# A nanobody against an Imm8 family immunity protein

The starting design was a 124-residue nanobody set against an Imm8 family immunity protein from Pirellulaceae, with all three CDRs and part of the framework touching the target.

Target sequence: MRAEIHHLESNDHVDWNAFLQYQSPDPYDDFGWFHLTVGATDVLGGNDFQVCVATPRAVGRIKHDKFVPGILVDQYDAATVEKAIRDRVESVCGHSWEELVGQLRVFMQWEYEGMAGS

Starting nanobody: QVQLQESGGGLVQAGGSLRLSCAASGRTFGILFMGWFRQAPGKEREFVAAVVWDDGKTYYADSVKGRFTISRDNAKNTVFLQMNSLKPEDTAVYYCAGFLAVTSSSSGEEYVYWGKGTQVTVSS

Predicted starting complex, target first:
Amino acid sequence: MRAEIHHLESNDHVDWNAFLQYQSPDPYDDFGWFHLTVGATDVLGGNDFQVCVATPRAVGRIKHDKFVPGILVDQYDAATVEKAIRDRVESVCGHSWEELVGQLRVFMQWEYEGMAGS
Amino acid sequence: QVQLQESGGGLVQAGGSLRLSCAASGRTFGILFMGWFRQAPGKEREFVAAVVWDDGKTYYADSVKGRFTISRDNAKNTVFLQMNSLKPEDTAVYYCAGFLAVTSSSSGEEYVYWGKGTQVTVSS
Repeated sequence: MRAEIHHLESNDHVDWNAFLQYQSPDPYDDFGWFHLTVGATDVLGGNDFQVCVATPRAVGRIKHDKFVPGILVDQYDAATVEKAIRDRVESVCGHSWEELVGQLRVFMQWEYEGMAGS
Repeated sequence: QVQLQESGGGLVQAGGSLRLSCAASGRTFGILFMGWFRQAPGKEREFVAAVVWDDGKTYYADSVKGRFTISRDNAKNTVFLQMNSLKPEDTAVYYCAGFLAVTSSSSGEEYVYWGKGTQVTVSS
């Protein structure tokens, strides 16, 4: 089975269209958070995930031990960011939903993170 | 726990070359990317180069493009920085950094691991 994005939105903008129109003040030094609903091919439903997308320069100036960029981009523009997210998520394949989630959790925060028994 | 050990620093004349190494040990599952940062006295730590662990994609600061090359050896959990055409402005402590996914850390652990640093000094 293969991971499939069912919903994608920006946490930093009022809606997806606002993100699509966003022009970074410095597209080589920016980052943002995104919310995804991810399911499997031919499976109804999915789980919610969050991911940080950053340029390498943004990573270098972030000094918090709690910031974890899951995806790097050369430039922070809407088309580049959307493609990077879709490419990374849709590259995830496995034999079960649990195997897909295990791979997705490497670079995204899973909605059930912190529940016992993971 | 991930532990990072740099090596390869030293004194070199301008125009010379050095090769830095950083070996990752301990629990290395969940590394997203590794990279090099540097800090000159009185300056903020700045990005130098990074490599994405899964696909090998590389990124460079503008000030080092064309002179520095980052590479990795996944079998040895090691990242390298080949530094050519060194300038006095490259003088700094060079730090290896590893970036881990949130779910690879226990509660209270860091998501970014830093080496102790290795001094690079480029004389005129």

Numbering runs sequentially along each chain and follows no antibody scheme. All structures and binding outcomes here were computed, and only experiments could confirm them.

CDR1 lay against the target's V59, P69, L72, V106 and F107. CDR2 covered P56 and L72 to D74 and reached R88, while CDR3 touched the loop around K66 and V68 and the helix around R105. Each trial modified the template, meaning the best design so far. Mutated residues are always the nanobody's.

## The CDR contacts around V68, L72 and V106

Trial 1 made L100F and V112I in CDR3. L100 had only grazed the target's V68, and V112 had no lasting contact. The variant was neither a better nor a poorer predicted binder, so the template stayed. I112 now rested on V68 and F100 still only grazed it, suggesting that a little extra hydrophobic contact here was worth little.

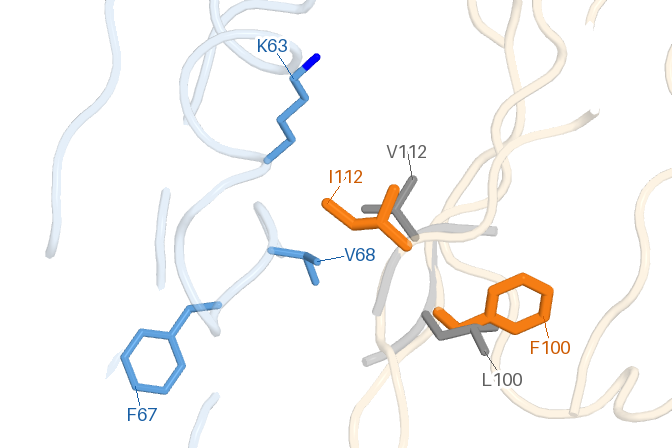
V112I and L100F near target K63, F67 and V68, with old side chains gray, new ones orange and target residues blue. Each close-up shows one of several predicted models, with close polar atoms joined by dashes; some don't hold up in repeat predictions, and the text doesn't count them.

Trial 2 combined L32E, F33P, Y59L and T103I. On the target, L32 had touched V106 and F107; F33 had touched V59, P69 and L72; Y59 had covered P56 and L72 to D74; and T103 had met R105 and E113. The result was a far poorer predicted binder, with no reliable placement. Losing two rings and putting a charge beside hydrophobic residues were both plausible causes.

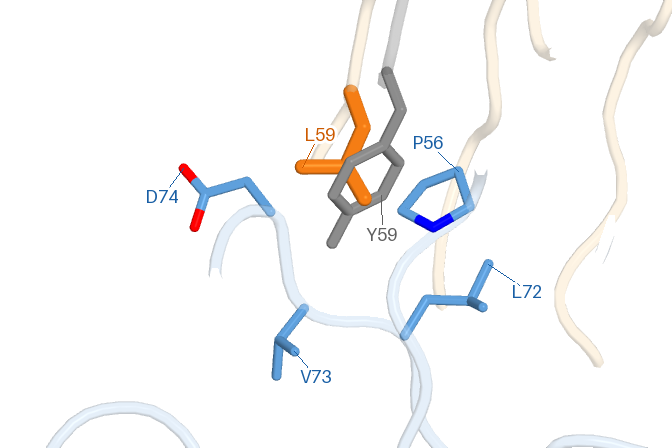
Y59L beside target P56, L72, V73 and D74.

Trial 3 tested Y59T alone. Besides covering P56, L72, V73 and D74, this CDR2 tyrosine had hydrogen bonded to the target's L72 backbone. Threonine gave a poorer predicted binder. Its pose was uncertain, but so short a side chain probably could not span the same surface.

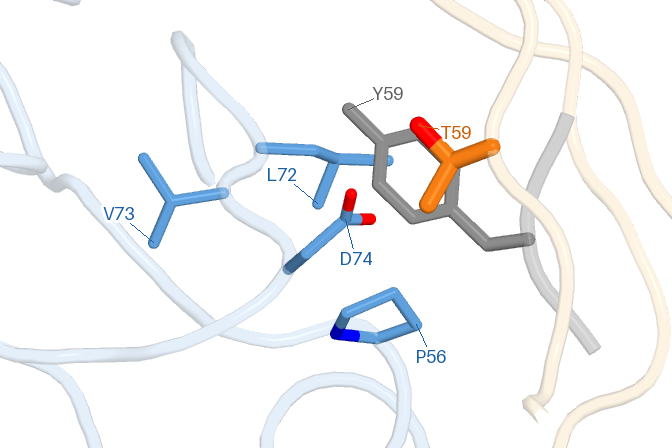
Y59T with target P56, L72, V73 and D74.

Trial 4 brought together D54N, F99R, T103I and Y111F. D54 had formed a salt bridge with the target's R88, F99 had leaned on V59, T103 on R105 and E113, and Y111 on K66 and V68. This was a poorer predicted binder, and no dependable pose emerged. Removing the salt bridge or placing arginine by a valine may have hurt.

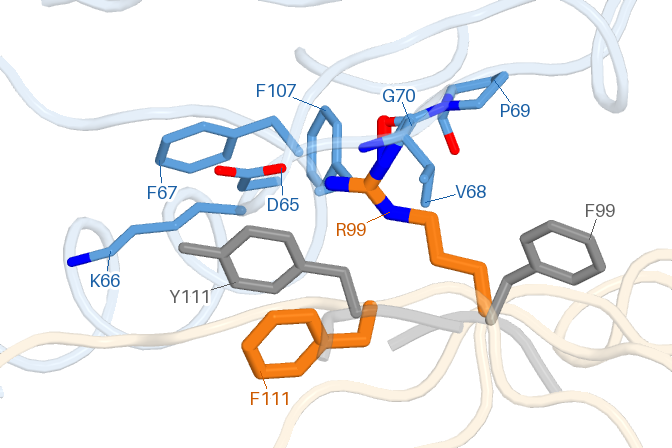
F99R and Y111F near target D65 to G70 and F107.

Trial 5 made L32I, F33Y, D54W and F99T. The original residues had contacted, respectively, the target's V106 and F107, the V59/P69/L72 patch, R88, and V59. A far poorer predicted binder came out. With no trustworthy pose, the loss could not be traced to any one mutation.

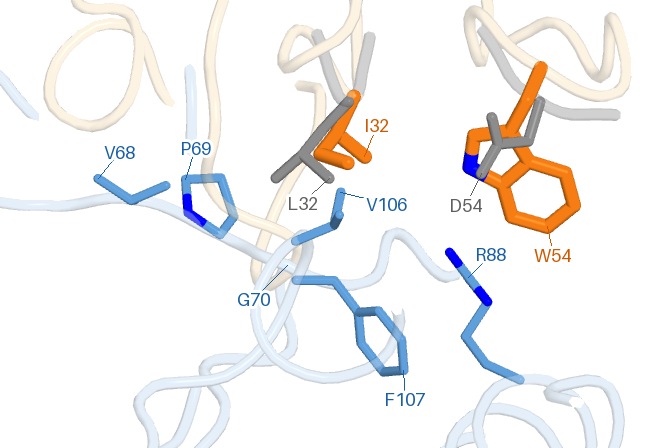
L32I and D54W laid onto the earlier pose, near target V68, R88, V106 and F107.

Trial 6 used L32Y, F33I, Y59Q and L100Y. L32 had sat on the target's V106 and F107, F33 and Y59 had flanked L72, and L100 had brushed V68. The combination was a far poorer predicted binder and could not be placed with confidence. As in trial 2, both rings around L72 were gone, which may have mattered.

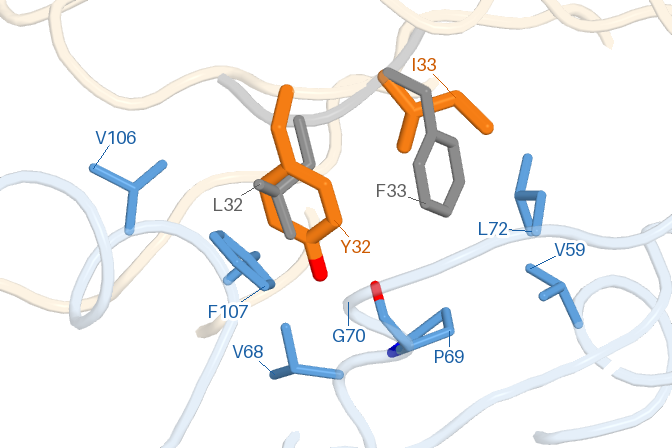
L32Y and F33I laid onto the earlier pose, near target V59, P69, L72, V106 and F107.

Trial 7 paired L32F, at the contact with the target's V106 and F107, with Y111F, at the contact with K66 and V68. The pair made a poorer predicted binder with an unresolved pose. A ring might have crowded leucine's spot, though the lost hydroxyl at 111 could not be ruled out.

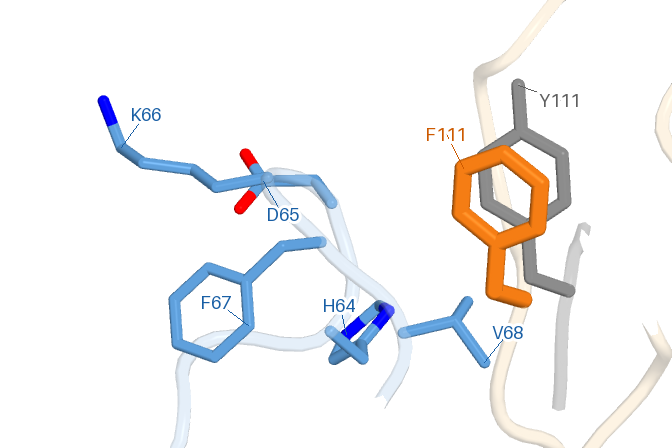
Y111F beside the target loop from H64 to V68.

Trial 8 made F33G and V102A. F33 had rested on the target's V59, P69 and L72, and V102 on V68. This variant was a far poorer predicted binder, without a credible pose. Both mutations stripped away hydrophobic surface, and glycine may also have loosened CDR1.

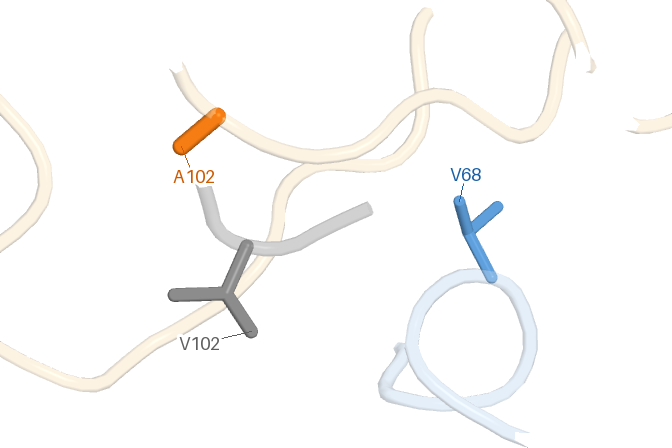
V102A next to target V68.

Trial 9 combined L32I, F33Y, F99G and Y111F. L32 had met the target's V106 and F107, F33 had met V59, P69 and L72, F99 had shared V59, and Y111 had lain on K66 and V68. Together they gave a far poorer predicted binder with no settled position. As in trial 5, losing the ring at 99 was one suspect.

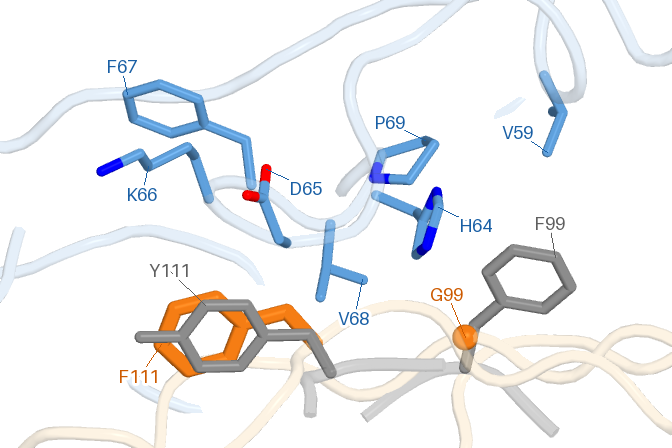
Y111F and F99G near target V59 and H64 to P69.

Trial 10 changed only Y59I, replacing the ring that covered the target's P56 and L72 to D74. Isoleucine yielded a far poorer predicted binder, and its pose was unreliable. Taken with threonine, this suggested that the site wanted a broad, flat side chain and that hydrophobicity alone was insufficient.

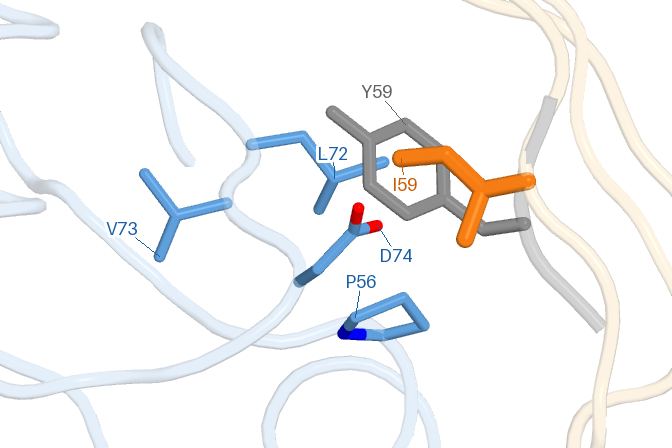
Y59I against target P56, L72, V73 and D74.

Trial 11 introduced L32Q, Y59E, T103N and Y111Q. These positions had touched the target's V106 and F107, the P56/L72 surface, R105 and E113, and K66 and V68, in that order. The design was a far poorer predicted binder and found no convincing pose. Polar groups probably suited the hydrophobic patches badly, and E59 may have been repelled by the target's D74.

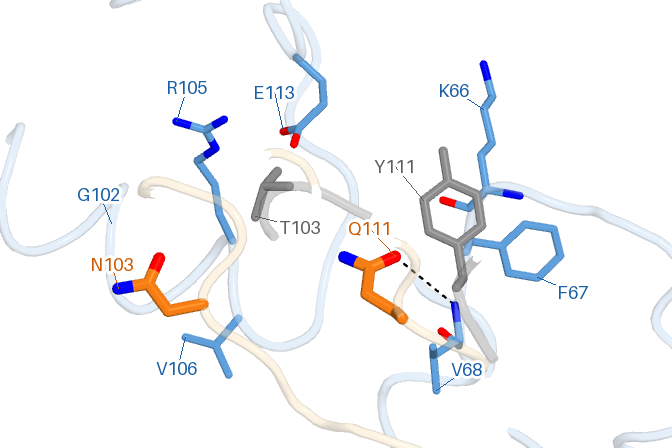
Y111Q and T103N near target K66, V68, R105 and E113.

## CDR1 and the P69 backbone

Trial 12 tested F33Y by itself, where phenylalanine had contacted the target's V59, P69 and L72. It was a better predicted binder and became the template. Y33 kept the L72 contact and hydrogen bonded to the backbone of P69. The added hydroxyl likely supplied a partner for that carbonyl, which suggested that trials 5 and 9 had suffered from their other mutations.

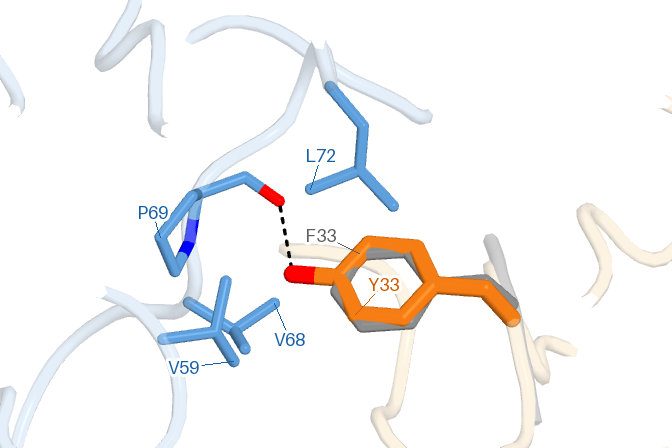
F33Y among target V59, V68, P69 and L72.

Trial 13 made Y33N, F99V, L100S and Y111F. Y33 had held the target's P69 backbone and L72, F99 had covered V59 and V68, L100 had grazed V68, and Y111 had lain along H64, K66, F67 and V68. The outcome was a far poorer predicted binder in a different pose. N33 and V99 moved to F67, S100 skimmed L72, and F111 settled among residues including V59, I62 and L72, with a backbone hydrogen bond to G70. Shrinking the rings at 33 and 99 may have unseated the original arrangement.

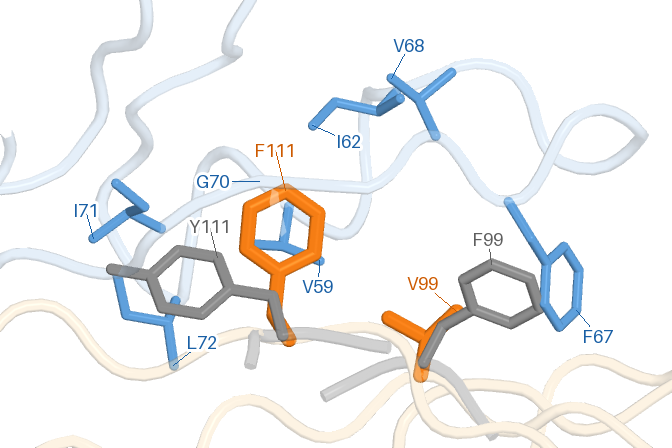
Y111F and F99V, with the old binder laid onto the new pose, near target V59, I62, F67 and L72.

## CDR3 and the loop from I62 to V68

Trial 14 combined G30I, E110R, Y111N and V112K. G30 and E110 had made no stable contact, Y111 had lain along the target's H64 and K66 to V68, and V112 had touched H64. This better predicted binder took over as the template. I30 reached V106, while R110 and N111 only skimmed the loop. K112 hydrogen bonded to the I62 backbone, rested on D65 and paired with it backbone to backbone. These bonds and the new hydrophobic contact may have outweighed the lost ring, though no mutation was isolated.

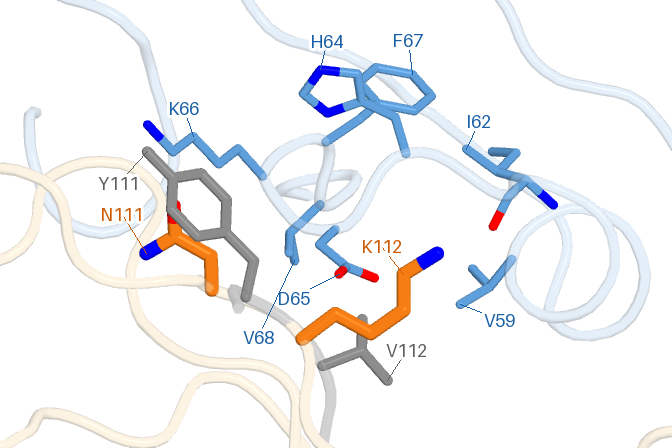
Y111N and V112K along target I62 and H64 to V68.

Trial 15 made V102S and T103S in CDR3, where neither residue still touched the target consistently. The result was a better predicted binder, and both were carried forward. Neither serine made a lasting contact, so the contacts did not explain the gain.

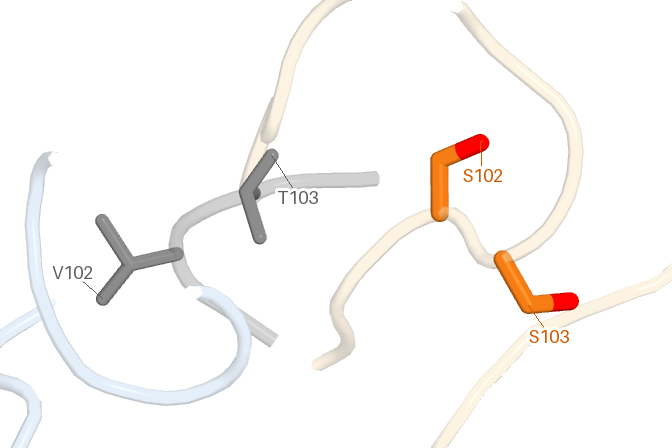
V102S and T103S, with the old binder laid onto the new pose and no target residue close enough to draw.

## CDR2 at R88 and L72, and CDR3 at M108

Trial 16 introduced F29E, D54W, Y59F and L100F. F29 and L100 had no regular target contact, D54 had its salt bridge to R88, and Y59 had covered P56 and L72 to D74 while bonding to the L72 backbone. The set gave a better predicted binder and became the template. W54 lay against R88 and S91, and F59 kept the same surface without the hydrogen bond. E29 stayed clear, F100 grazed V68, and the nanobody's K112 gained a bond to the H64 backbone. Tryptophan often stacks well on arginine, which may have helped, but the credit belonged to the group.

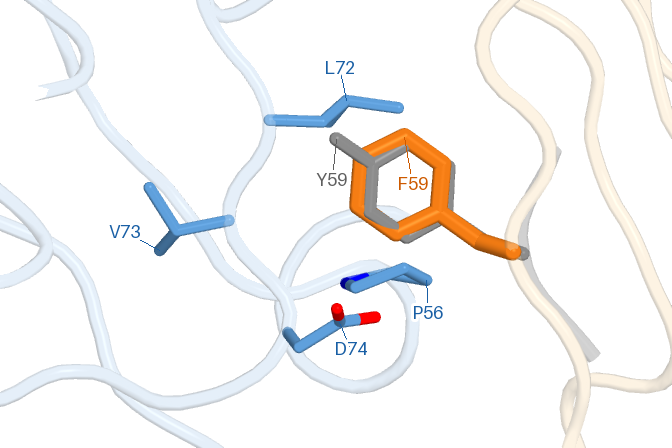
Y59F over target P56, L72, V73 and D74.

Trial 17 made W54D, F59Y, S103G and R110S. W54 had touched the target's R88 and S91, F59 had covered P56 and L72 to D74, and S103 had been free. R110 had by now come to rest on V68 and bond to the M108 backbone. This variant was a poorer predicted binder. The R88 salt bridge and L72 hydrogen bond returned, G103 bonded to R105, and N111 to D65. However, S110 barely reached D65, and CDR3 lost its links from S105 to the target's R105, S106 to G114 and E109 to K66. Those losses may have outweighed the gains.

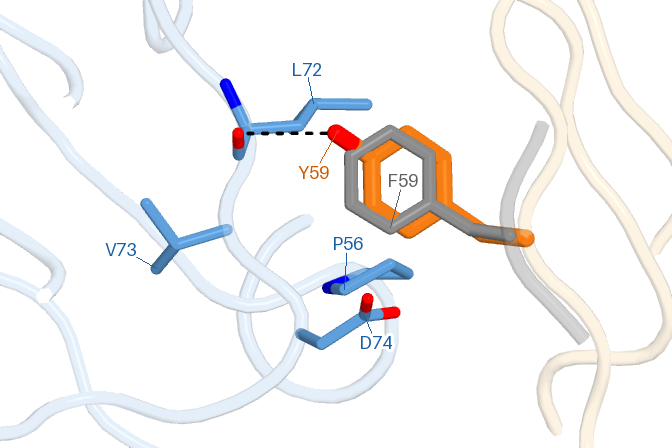
F59Y facing target P56, L72, V73 and D74.

Trial 18 tested R110I alone, at the arginine that touched the target's V68 and the M108 backbone. Isoleucine made a poorer predicted binder. It kept the V68 contact but lost the hydrogen bond, and the nanobody's K112 lost its H64 bond and its packing against D65. Arginine's long reach and polar tip probably helped hold this part of CDR3 in place.

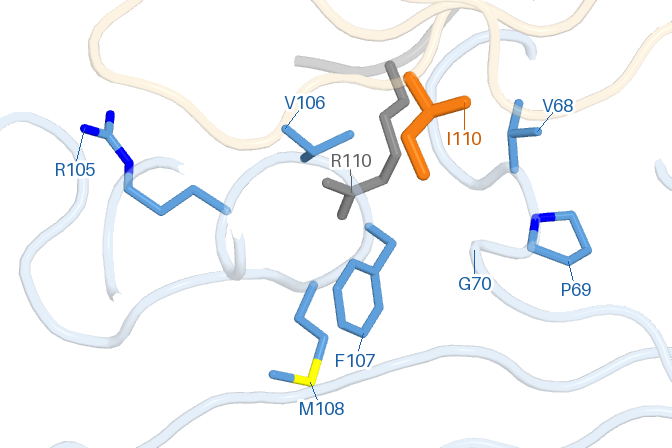
R110I near target V68, P69 and R105 to M108.

## The interface as a whole

The best design came from trial 16 and carried F29E, G30I, F33Y, D54W, Y59F, L100F, V102S, T103S, E110R, Y111N and V112K. It was a far better predicted binder than the start, with a confidently modelled interface.

Final nanobody: QVQLQESGGGLVQAGGSLRLSCAASGRTEIILYMGWFRQAPGKEREFVAAVVWWDGKTFYADSVKGRFTISRDNAKNTVFLQMNSLKPEDTAVYYCAGFFASSSSSSGERNKYWGKGTQVTVSS

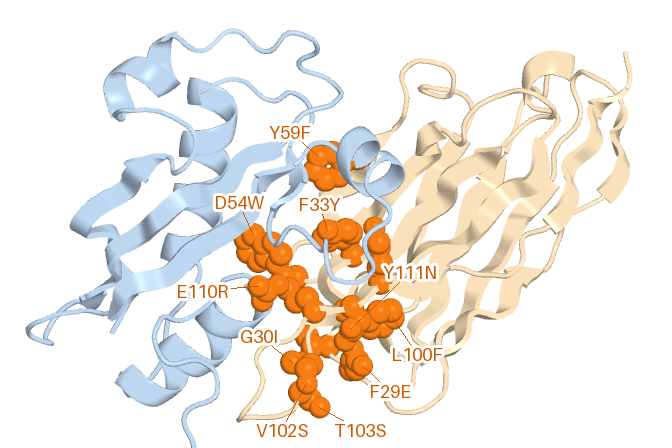
The final complex, with the target pale blue, the binder pale orange and side chains that differ from the start as orange spheres.

The predictions favored a hydrophobic center with hydrogen bonds to the target's backbone around it. Single mutations gave the clearest evidence: tyrosine at nanobody position 33 for P69 and L72, a ring at 59 over P56 and L72 to D74, and arginine at 110 for V68 and M108. Phenylalanine at 59 appeared in the best design, so the ring seemed to matter more than its hydroxyl.

Grouped mutations gave weaker support for I30 and L32 on the target's V106 patch, W54 against R88, F99 on V59 and V68, and polar N111 and K112 along the I62 to K66 loop. The predictions argued against short or branched side chains at 59 and isoleucine at 110. Less directly, they also discouraged replacing L32 or removing the rings at 33 and 99.